# A minibinder for a NUDIX domain-containing protein from Paenibacillus polymyxa

Target sequence: MSFFTEEEMYLEPNAALIFAYYDAQLIFTHHRRRGWELPGGKREFGESILQTAIRELYEETGGEAERIEPIAQYVGYENDKVNFVKTVFIAMVAKIGKPINNNETDYIKLVYDPPTANEILENDEFSILLKDRVYELALNLCKDHRYSQIKKSERRGPYSAFKNK

Starting binder: MRFSDELTVQDLRAIIRRFRRVARRHGHPGAQELLERLRRYMEEGNREEIKAVIRELIEVADNSGYPVFRPVLRVLLRRLEDE

Predicted structure:
């Protein structure tokens, strides 16, 4: 596995993984077969990777990105050859509507204190796709990023009385 | 880390192609007219008209048969507005 934070190192991506935050809470999606994971998926023909990220987030969680940007890229291997090149995004979600595609995913959850990599490894409810170094490396980048810290209700002027509970 | 926040012409061209294909399949001639205007404004580099047409497309996106276009268009519009 190769993990890059510098854009100059990036390869042509064919998949996206999204660390999406709503009201400073990380959005997890439940895959019917794999368990809890983060939104993501393969690029469709004719999409940019940005469009892939926005689409997968919306389809799997109903989350509508307000701001979204890449933070890293990683290469996954299967049988000693490149299986995917995945761009990792951080997204600030404006609202959560109804998911479009429910064939593969069924629930979401919002997590204020995301589990550690070790907690994920020790919990069979989490997808095998989160049980590598990428979750920990990317989560560390997200912790210092503005999109993970903004509480929507707290940004309204005279209406800033809304609080995270 | 540095990823460009700039809207790329390729992102807009990709959304135009996909939206046009879906709109043709679902019979939305109003959306096709807007997409042709967007293509033309992009060739001219007319930034304010590009933003205006994107706002119109957002209003009709849910009727396109592929509501994913709405969040994509909103991200692209916001990037244009942030400049």

All structures and outcomes were computed, with each effect judged by comparing predicted interfaces rather than by experiment.

## Step 1: Arg2Ser/Phe3Pro/Arg18Asp

Swapping in Ser2, Pro3 and Asp18 reduced predicted binding. In the binder's first helix, Arg18 had formed salt bridges with target Glu44 and Glu47, whereas Asp18 only grazed Glu47 and Gln51. A carboxylate probably suited this acidic loop poorly, though Pro3 also gave up packing on target Pro70. The starting binder remained the parent sequence.

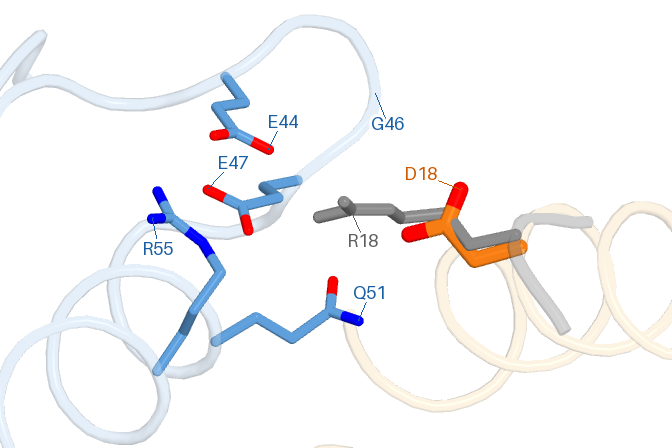
Arg18Asp near target Glu44, Glu47 and Gln51, with the old side chain gray, the new one orange and target residues blue. Each close-up shows one of several predicted models, with close polar atoms joined by dashes; the discussion ignores those that don't recur across predictions.

## Step 2: Phe3Leu/Pro71Lys

With Leu3 and Lys71, predicted binding was sharply reduced, and the binder could not be placed reliably. Pro71, in its fourth helix, had rested against target Ile54, Tyr58 and Glu64. Putting a charge on that partly hydrophobic patch may have been costly.

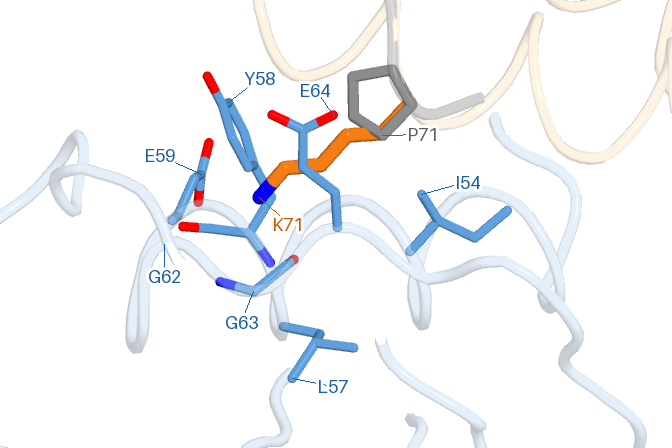
Pro71Lys laid onto the earlier design's pose, near target Ile54, Tyr58 and Glu64.

## Step 3: Pro71Leu/Arg78Ile

Pro71Leu/Arg78Ile improved predicted binding and gave a new parent sequence. Leu71 met the same three target residues as proline, plausibly with a better nonpolar fit. Ile78 still packed against target Glu66 and Arg67, losing a salt bridge to the first but removing a like charge beside the second. Either swap could have driven the gain.

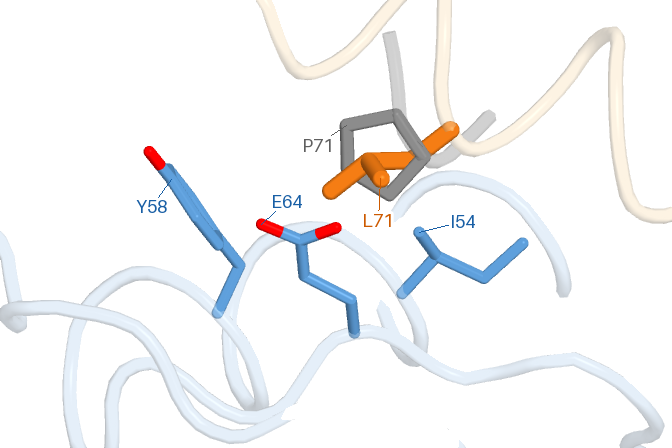
Pro71Leu with target Ile54, Tyr58 and Glu64.

## Step 4: Arg79Phe/Asp82Ser

Predicted binding was reduced by Arg79Phe/Asp82Ser. Near the binder's C-terminus, Arg79 had hydrogen-bonded to the backbone of target Ile68, and Asp82 had paired with target Arg67. Neither replacement kept a stable contact, suggesting that these polar links helped secure the helix end.

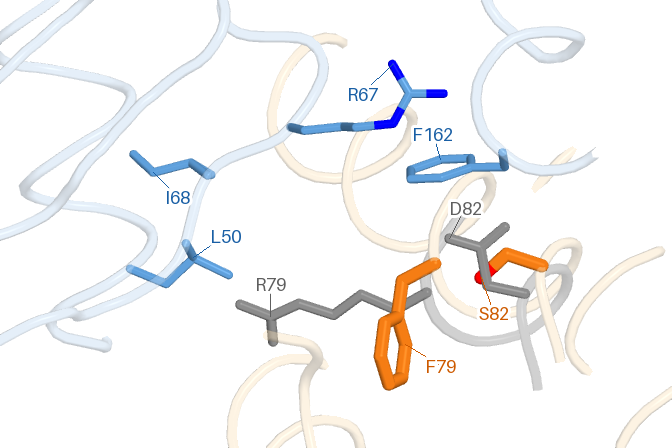
Arg79Phe/Asp82Ser near target Arg67 and Ile68.

## Step 5: Val75Trp/Leu76Phe/Arg79Ala

The Trp75, Phe76 and Ala79 variant showed greatly reduced predicted binding and no trustworthy docking position. Binder Val75 had fitted against target Ile54 and Ile68, where an indole may have been too bulky. Alanine also lacked the side chain for Arg79's hydrogen bond.

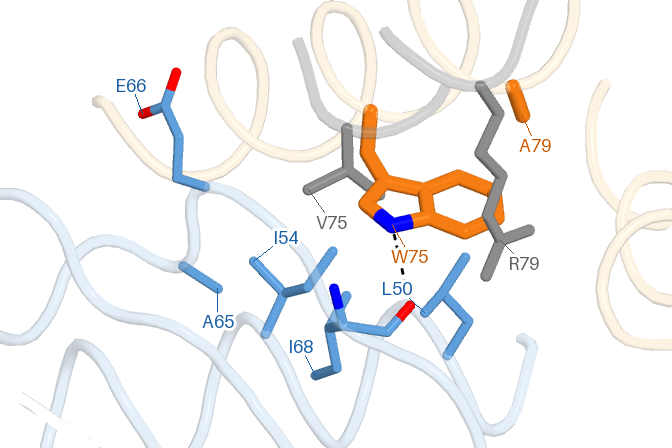
Val75Trp/Arg79Ala near target Leu50, Ile54 and Ile68.

## Step 6: Arg18His/Val72Arg/Ile78Phe

Introducing His18, Arg72 and Phe78 reduced predicted binding severely, leaving the binding mode uncertain. Binder Val72 had packed on target Gln51 and Ile54, perhaps too tight a site for a long, charged side chain. The other swaps also altered contact residues, so the cause was unresolved.

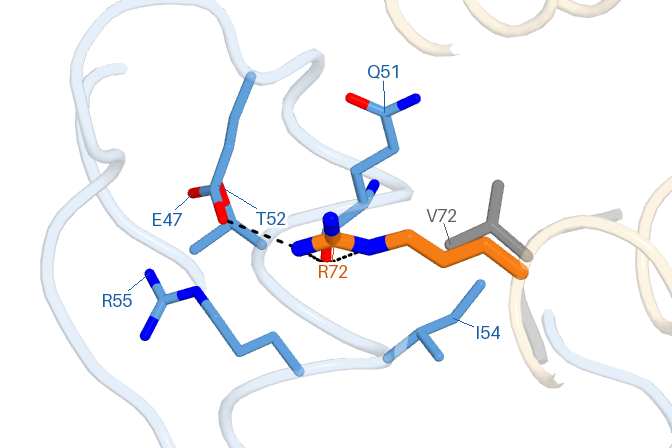
Val72Arg near target Gln51, Ile54 and Arg55.

## Step 7: Tyr66Lys/Leu71Arg

Tyr66Lys/Leu71Arg left predicted binding much reduced. Binder position 66 had no persistent contact before or after. Arg71 gained a salt bridge to target Glu64 and a hydrogen bond to the Ala65 backbone, but lost leucine's packing on Tyr58. The new polar bonds apparently could not replace that nonpolar fit.

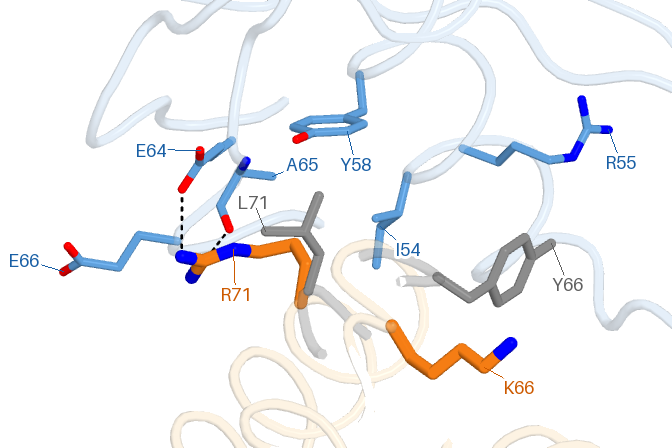
Leu71Arg/Tyr66Lys near target Ile54, Tyr58, Glu64 and Ala65.

## Step 8: Ala14Val/Ile15Leu/Pro29Gln

Ala14Val/Ile15Leu/Pro29Gln improved predicted binding, and all three swaps entered the parent sequence. In the first helix, Val14 reached target Glu47 as well as Ser48, while Leu15 touched Gln51 more lightly than isoleucine had. Position 29, in the second helix, stayed off the interface. Valine's extra packing was a plausible but untested explanation.

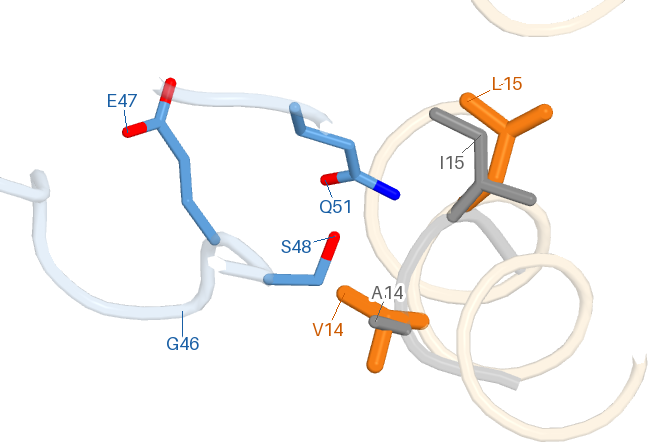
Ala14Val/Ile15Leu beside target Glu47, Ser48 and Gln51.

## Step 9: Leu71Ala/Ile78Val/Asp82Asn

The change to Ala71, Val78 and Asn82 reduced predicted binding. Ala71 only brushed target Ile54 and Ala65, Val78 no longer packed on Glu66, and neutral Asn82 lost the salt bridge to Arg67. Thinner contact along the fourth helix probably accounted for the decline.

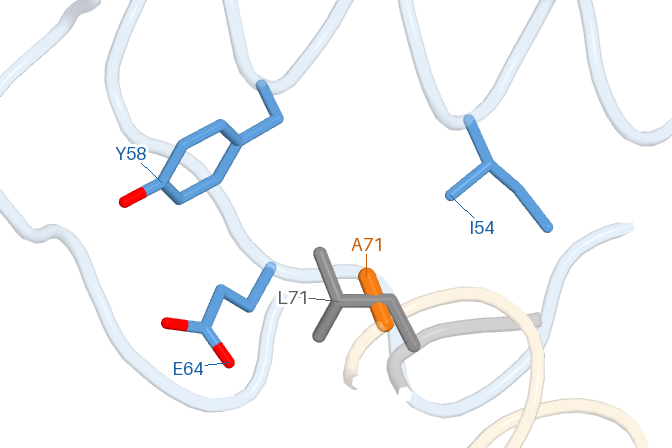
Leu71Ala with target Ile54, Tyr58 and Glu64.

## Step 10: Arg17Lys/Arg18Phe/Asp82Glu

With Lys17, Phe18 and Glu82, predicted binding was reduced. Glu82 preserved the salt bridge to target Arg67, and binder position 17 had no lasting contact either way. Phe18 kept packing on target Gly46 but lost Glu47 and the hydrogen bond to the Phe45 backbone, making it the likeliest cause.

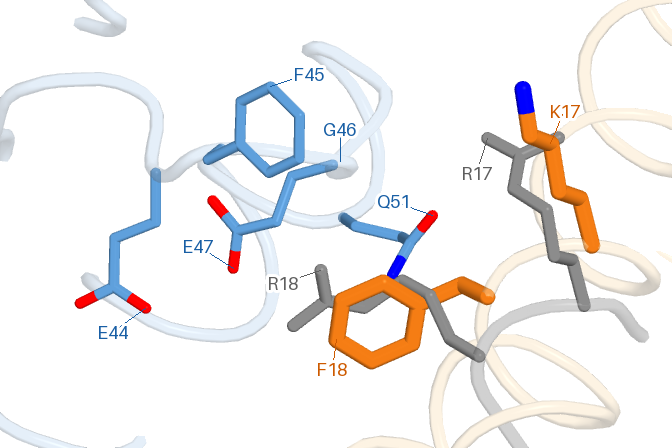
Arg18Phe/Arg17Lys near target Phe45, Gly46 and Glu47.

## Step 11: Arg2Lys/Arg18Pro/Ile78Phe

A large reduction in predicted binding followed Arg2Lys/Arg18Pro/Ile78Phe. Pro18 lost arginine's hold on the target loop from Phe45 to Glu47 and may have distorted the binder's helix. Phe78 packed on target Glu66 but no longer on Arg67.

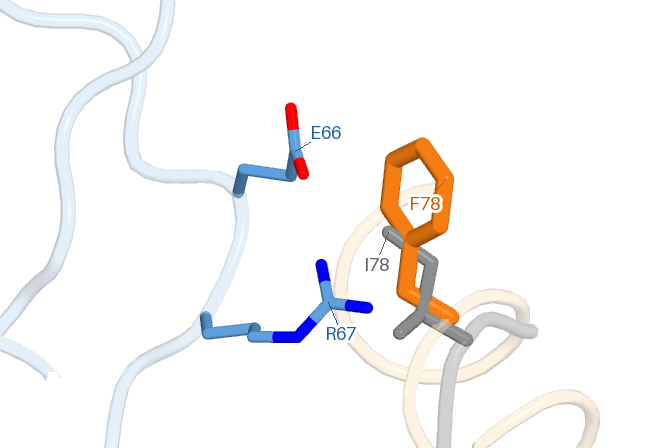
Ile78Phe beside target Glu66 and Arg67.

## Step 12: Arg2Asn/Leu15Ala/Leu71Phe

Asn2, Ala15 and Phe71 together reduced predicted binding markedly. Phe71 met target Ile54, Tyr58 and Glu64 just as leucine had, and the other two positions had been marginal contacts, so the contacts offered little explanation. The rigid ring may have fitted poorly, or Ala15 may have loosened the binder's own packing.

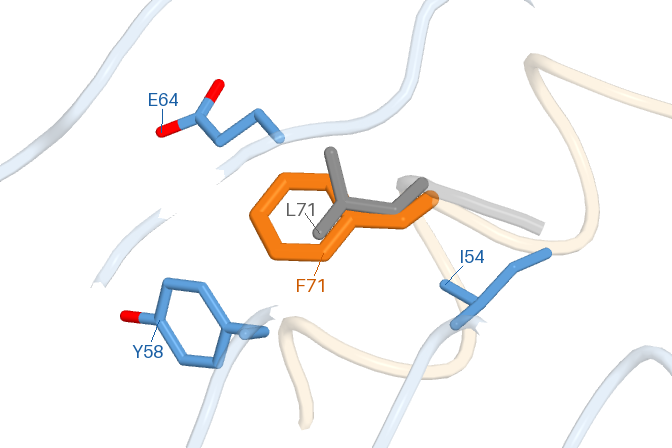
Leu71Phe against target Ile54, Tyr58 and Glu64.

## Step 13: Leu15Val/Pro67Ser/Ile78Thr

Predicted binding was essentially unchanged by Leu15Val/Pro67Ser/Ile78Thr, and the parent sequence was retained. Val15 still skimmed target Gln51, and Ser67 kept proline's contact with Tyr58. Thr78 packed on target Arg67 but not Glu66, suggesting that this position could accept a small polar, branched residue.

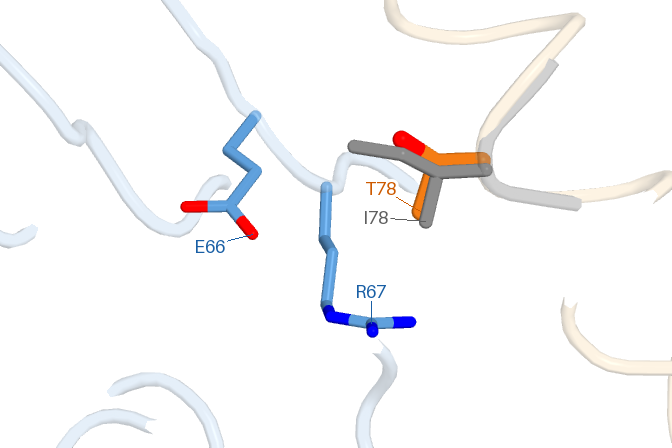
Ile78Thr beside target Glu66 and Arg67.

## Step 14: Asp11Lys/Leu15Tyr/Arg70Lys

Asp11Lys/Leu15Tyr/Arg70Lys strongly reduced predicted binding, and no dependable arrangement of the complex emerged. Binder Asp11 had hydrogen-bonded to target Ser48 and packed on Leu50, while Arg70 had paired with Glu64. Reversing the charge at position 11 or crowding target Gln51 with tyrosine could have been responsible.

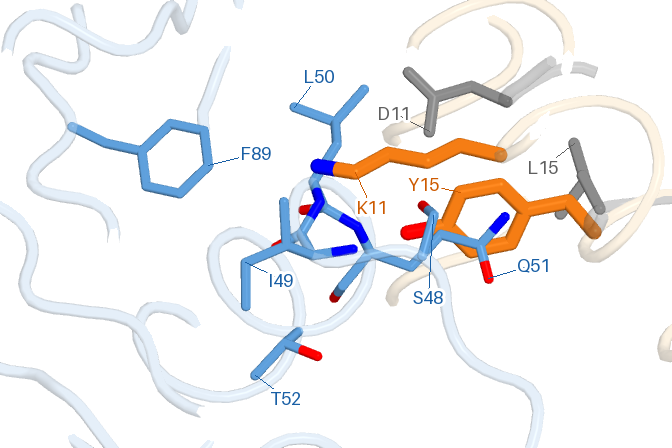
Asp11Lys/Leu15Tyr laid onto the earlier design's pose, near target Ser48, Leu50 and Gln51.

## Step 15: Arg2His/Arg74Lys/Asp82Trp

The combination of His2, Lys74 and Trp82 reduced predicted binding. Binder positions 2 and 74 had made little or no contact in the parent sequence. Trp82 traded the salt bridge with target Arg67 for a glancing touch, again suggesting that an acid suited this position.

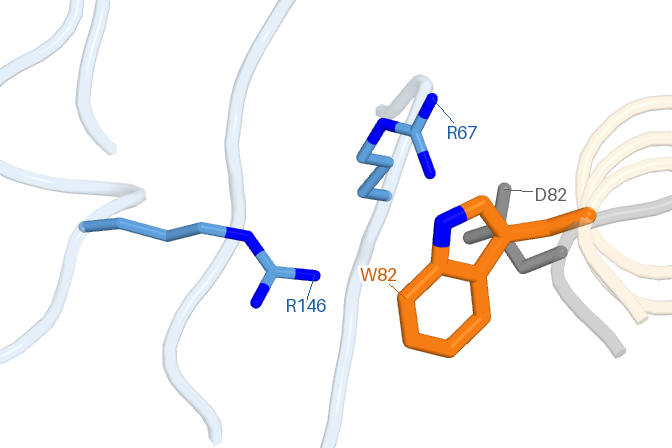
Asp82Trp near target Arg67 and Arg146.

## Step 16: Arg18Ile/Val68Asp/Ile78Gln

With Ile18, Asp68 and Gln78, predicted binding was heavily reduced and the binder's placement was doubtful. Isoleucine could not supply Arg18's side-chain hydrogen bond to the target Phe45 backbone. Binder Val68 had packed on target Arg55, and offering that arginine an acid did not rescue the combination.

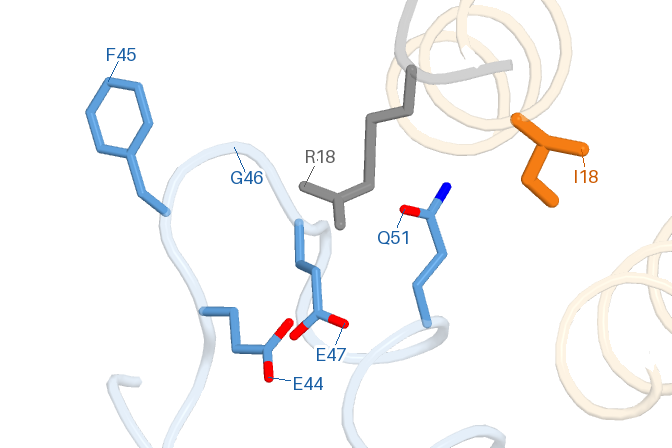
Arg18Ile laid onto the earlier design's pose, near target Phe45, Gly46 and Glu47.

## Step 17: Leu7Lys/Asp11Glu/Gly30Asp

Leu7Lys/Asp11Glu/Gly30Asp improved predicted binding and was carried forward. In the first helix, Lys7 formed a salt bridge with target Glu7, where leucine had made no steady contact. Glu11 kept the hydrogen bond to target Ser48 and the packing on Leu50, while Asp30 stayed off the interface. The new charge pair may have contributed, outweighing Val14's lost packing and Arg18's lost bond to target Phe45.

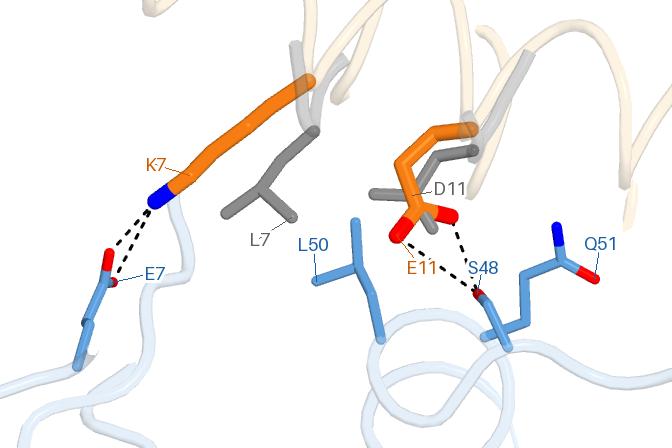
Asp11Glu/Leu7Lys with target Glu7, Ser48 and Leu50.

## The final design

The best design combined the swaps from steps 3, 8 and 17. Its predicted binding was greatly improved over the start, and its interface was modelled with confidence.

Final sequence: MRFSDEKTVQELRVLIRRFRRVARRHGHQDAQELLERLRRYMEEGNREEIKAVIRELIEVADNSGYPVFRLVLRVLLIRLEDE

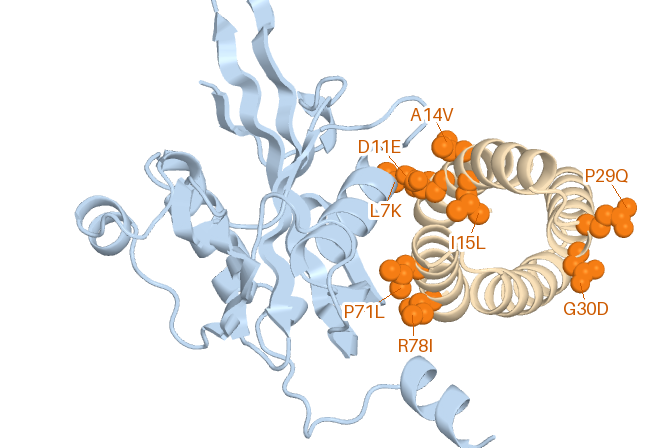
The whole final complex, with the target pale blue, the binder pale orange and side chains that differ from the start as orange spheres.

## What this target wants

Because swaps always came in groups, preferences at single positions remained inferences. The predictions favored an aliphatic face on the binder's fourth helix, with Leu71, Val72 and Val75 around target Ile54 and Leu71 also meeting Tyr58. Variants with lysine, arginine, alanine or phenylalanine at 71, arginine at 72 or tryptophan at 75 all fared worse. Position 78, against target Glu66 and Arg67, accepted isoleucine or threonine.

Around this core, the predictions favored complementary polar groups: binder Arg70 by target Glu64, Arg79 at the Ile68 backbone, and an acid at 82 facing Arg67. On the first helix they favored Lys7 opposite target Glu7, an acid at 11 by Ser48, and Arg18 against the acidic loop around Glu47. Every variant that replaced Arg18 had reduced predicted binding. The changes to avoid, by these models, were removing those polar partners and putting charge or aromatic bulk into the aliphatic core.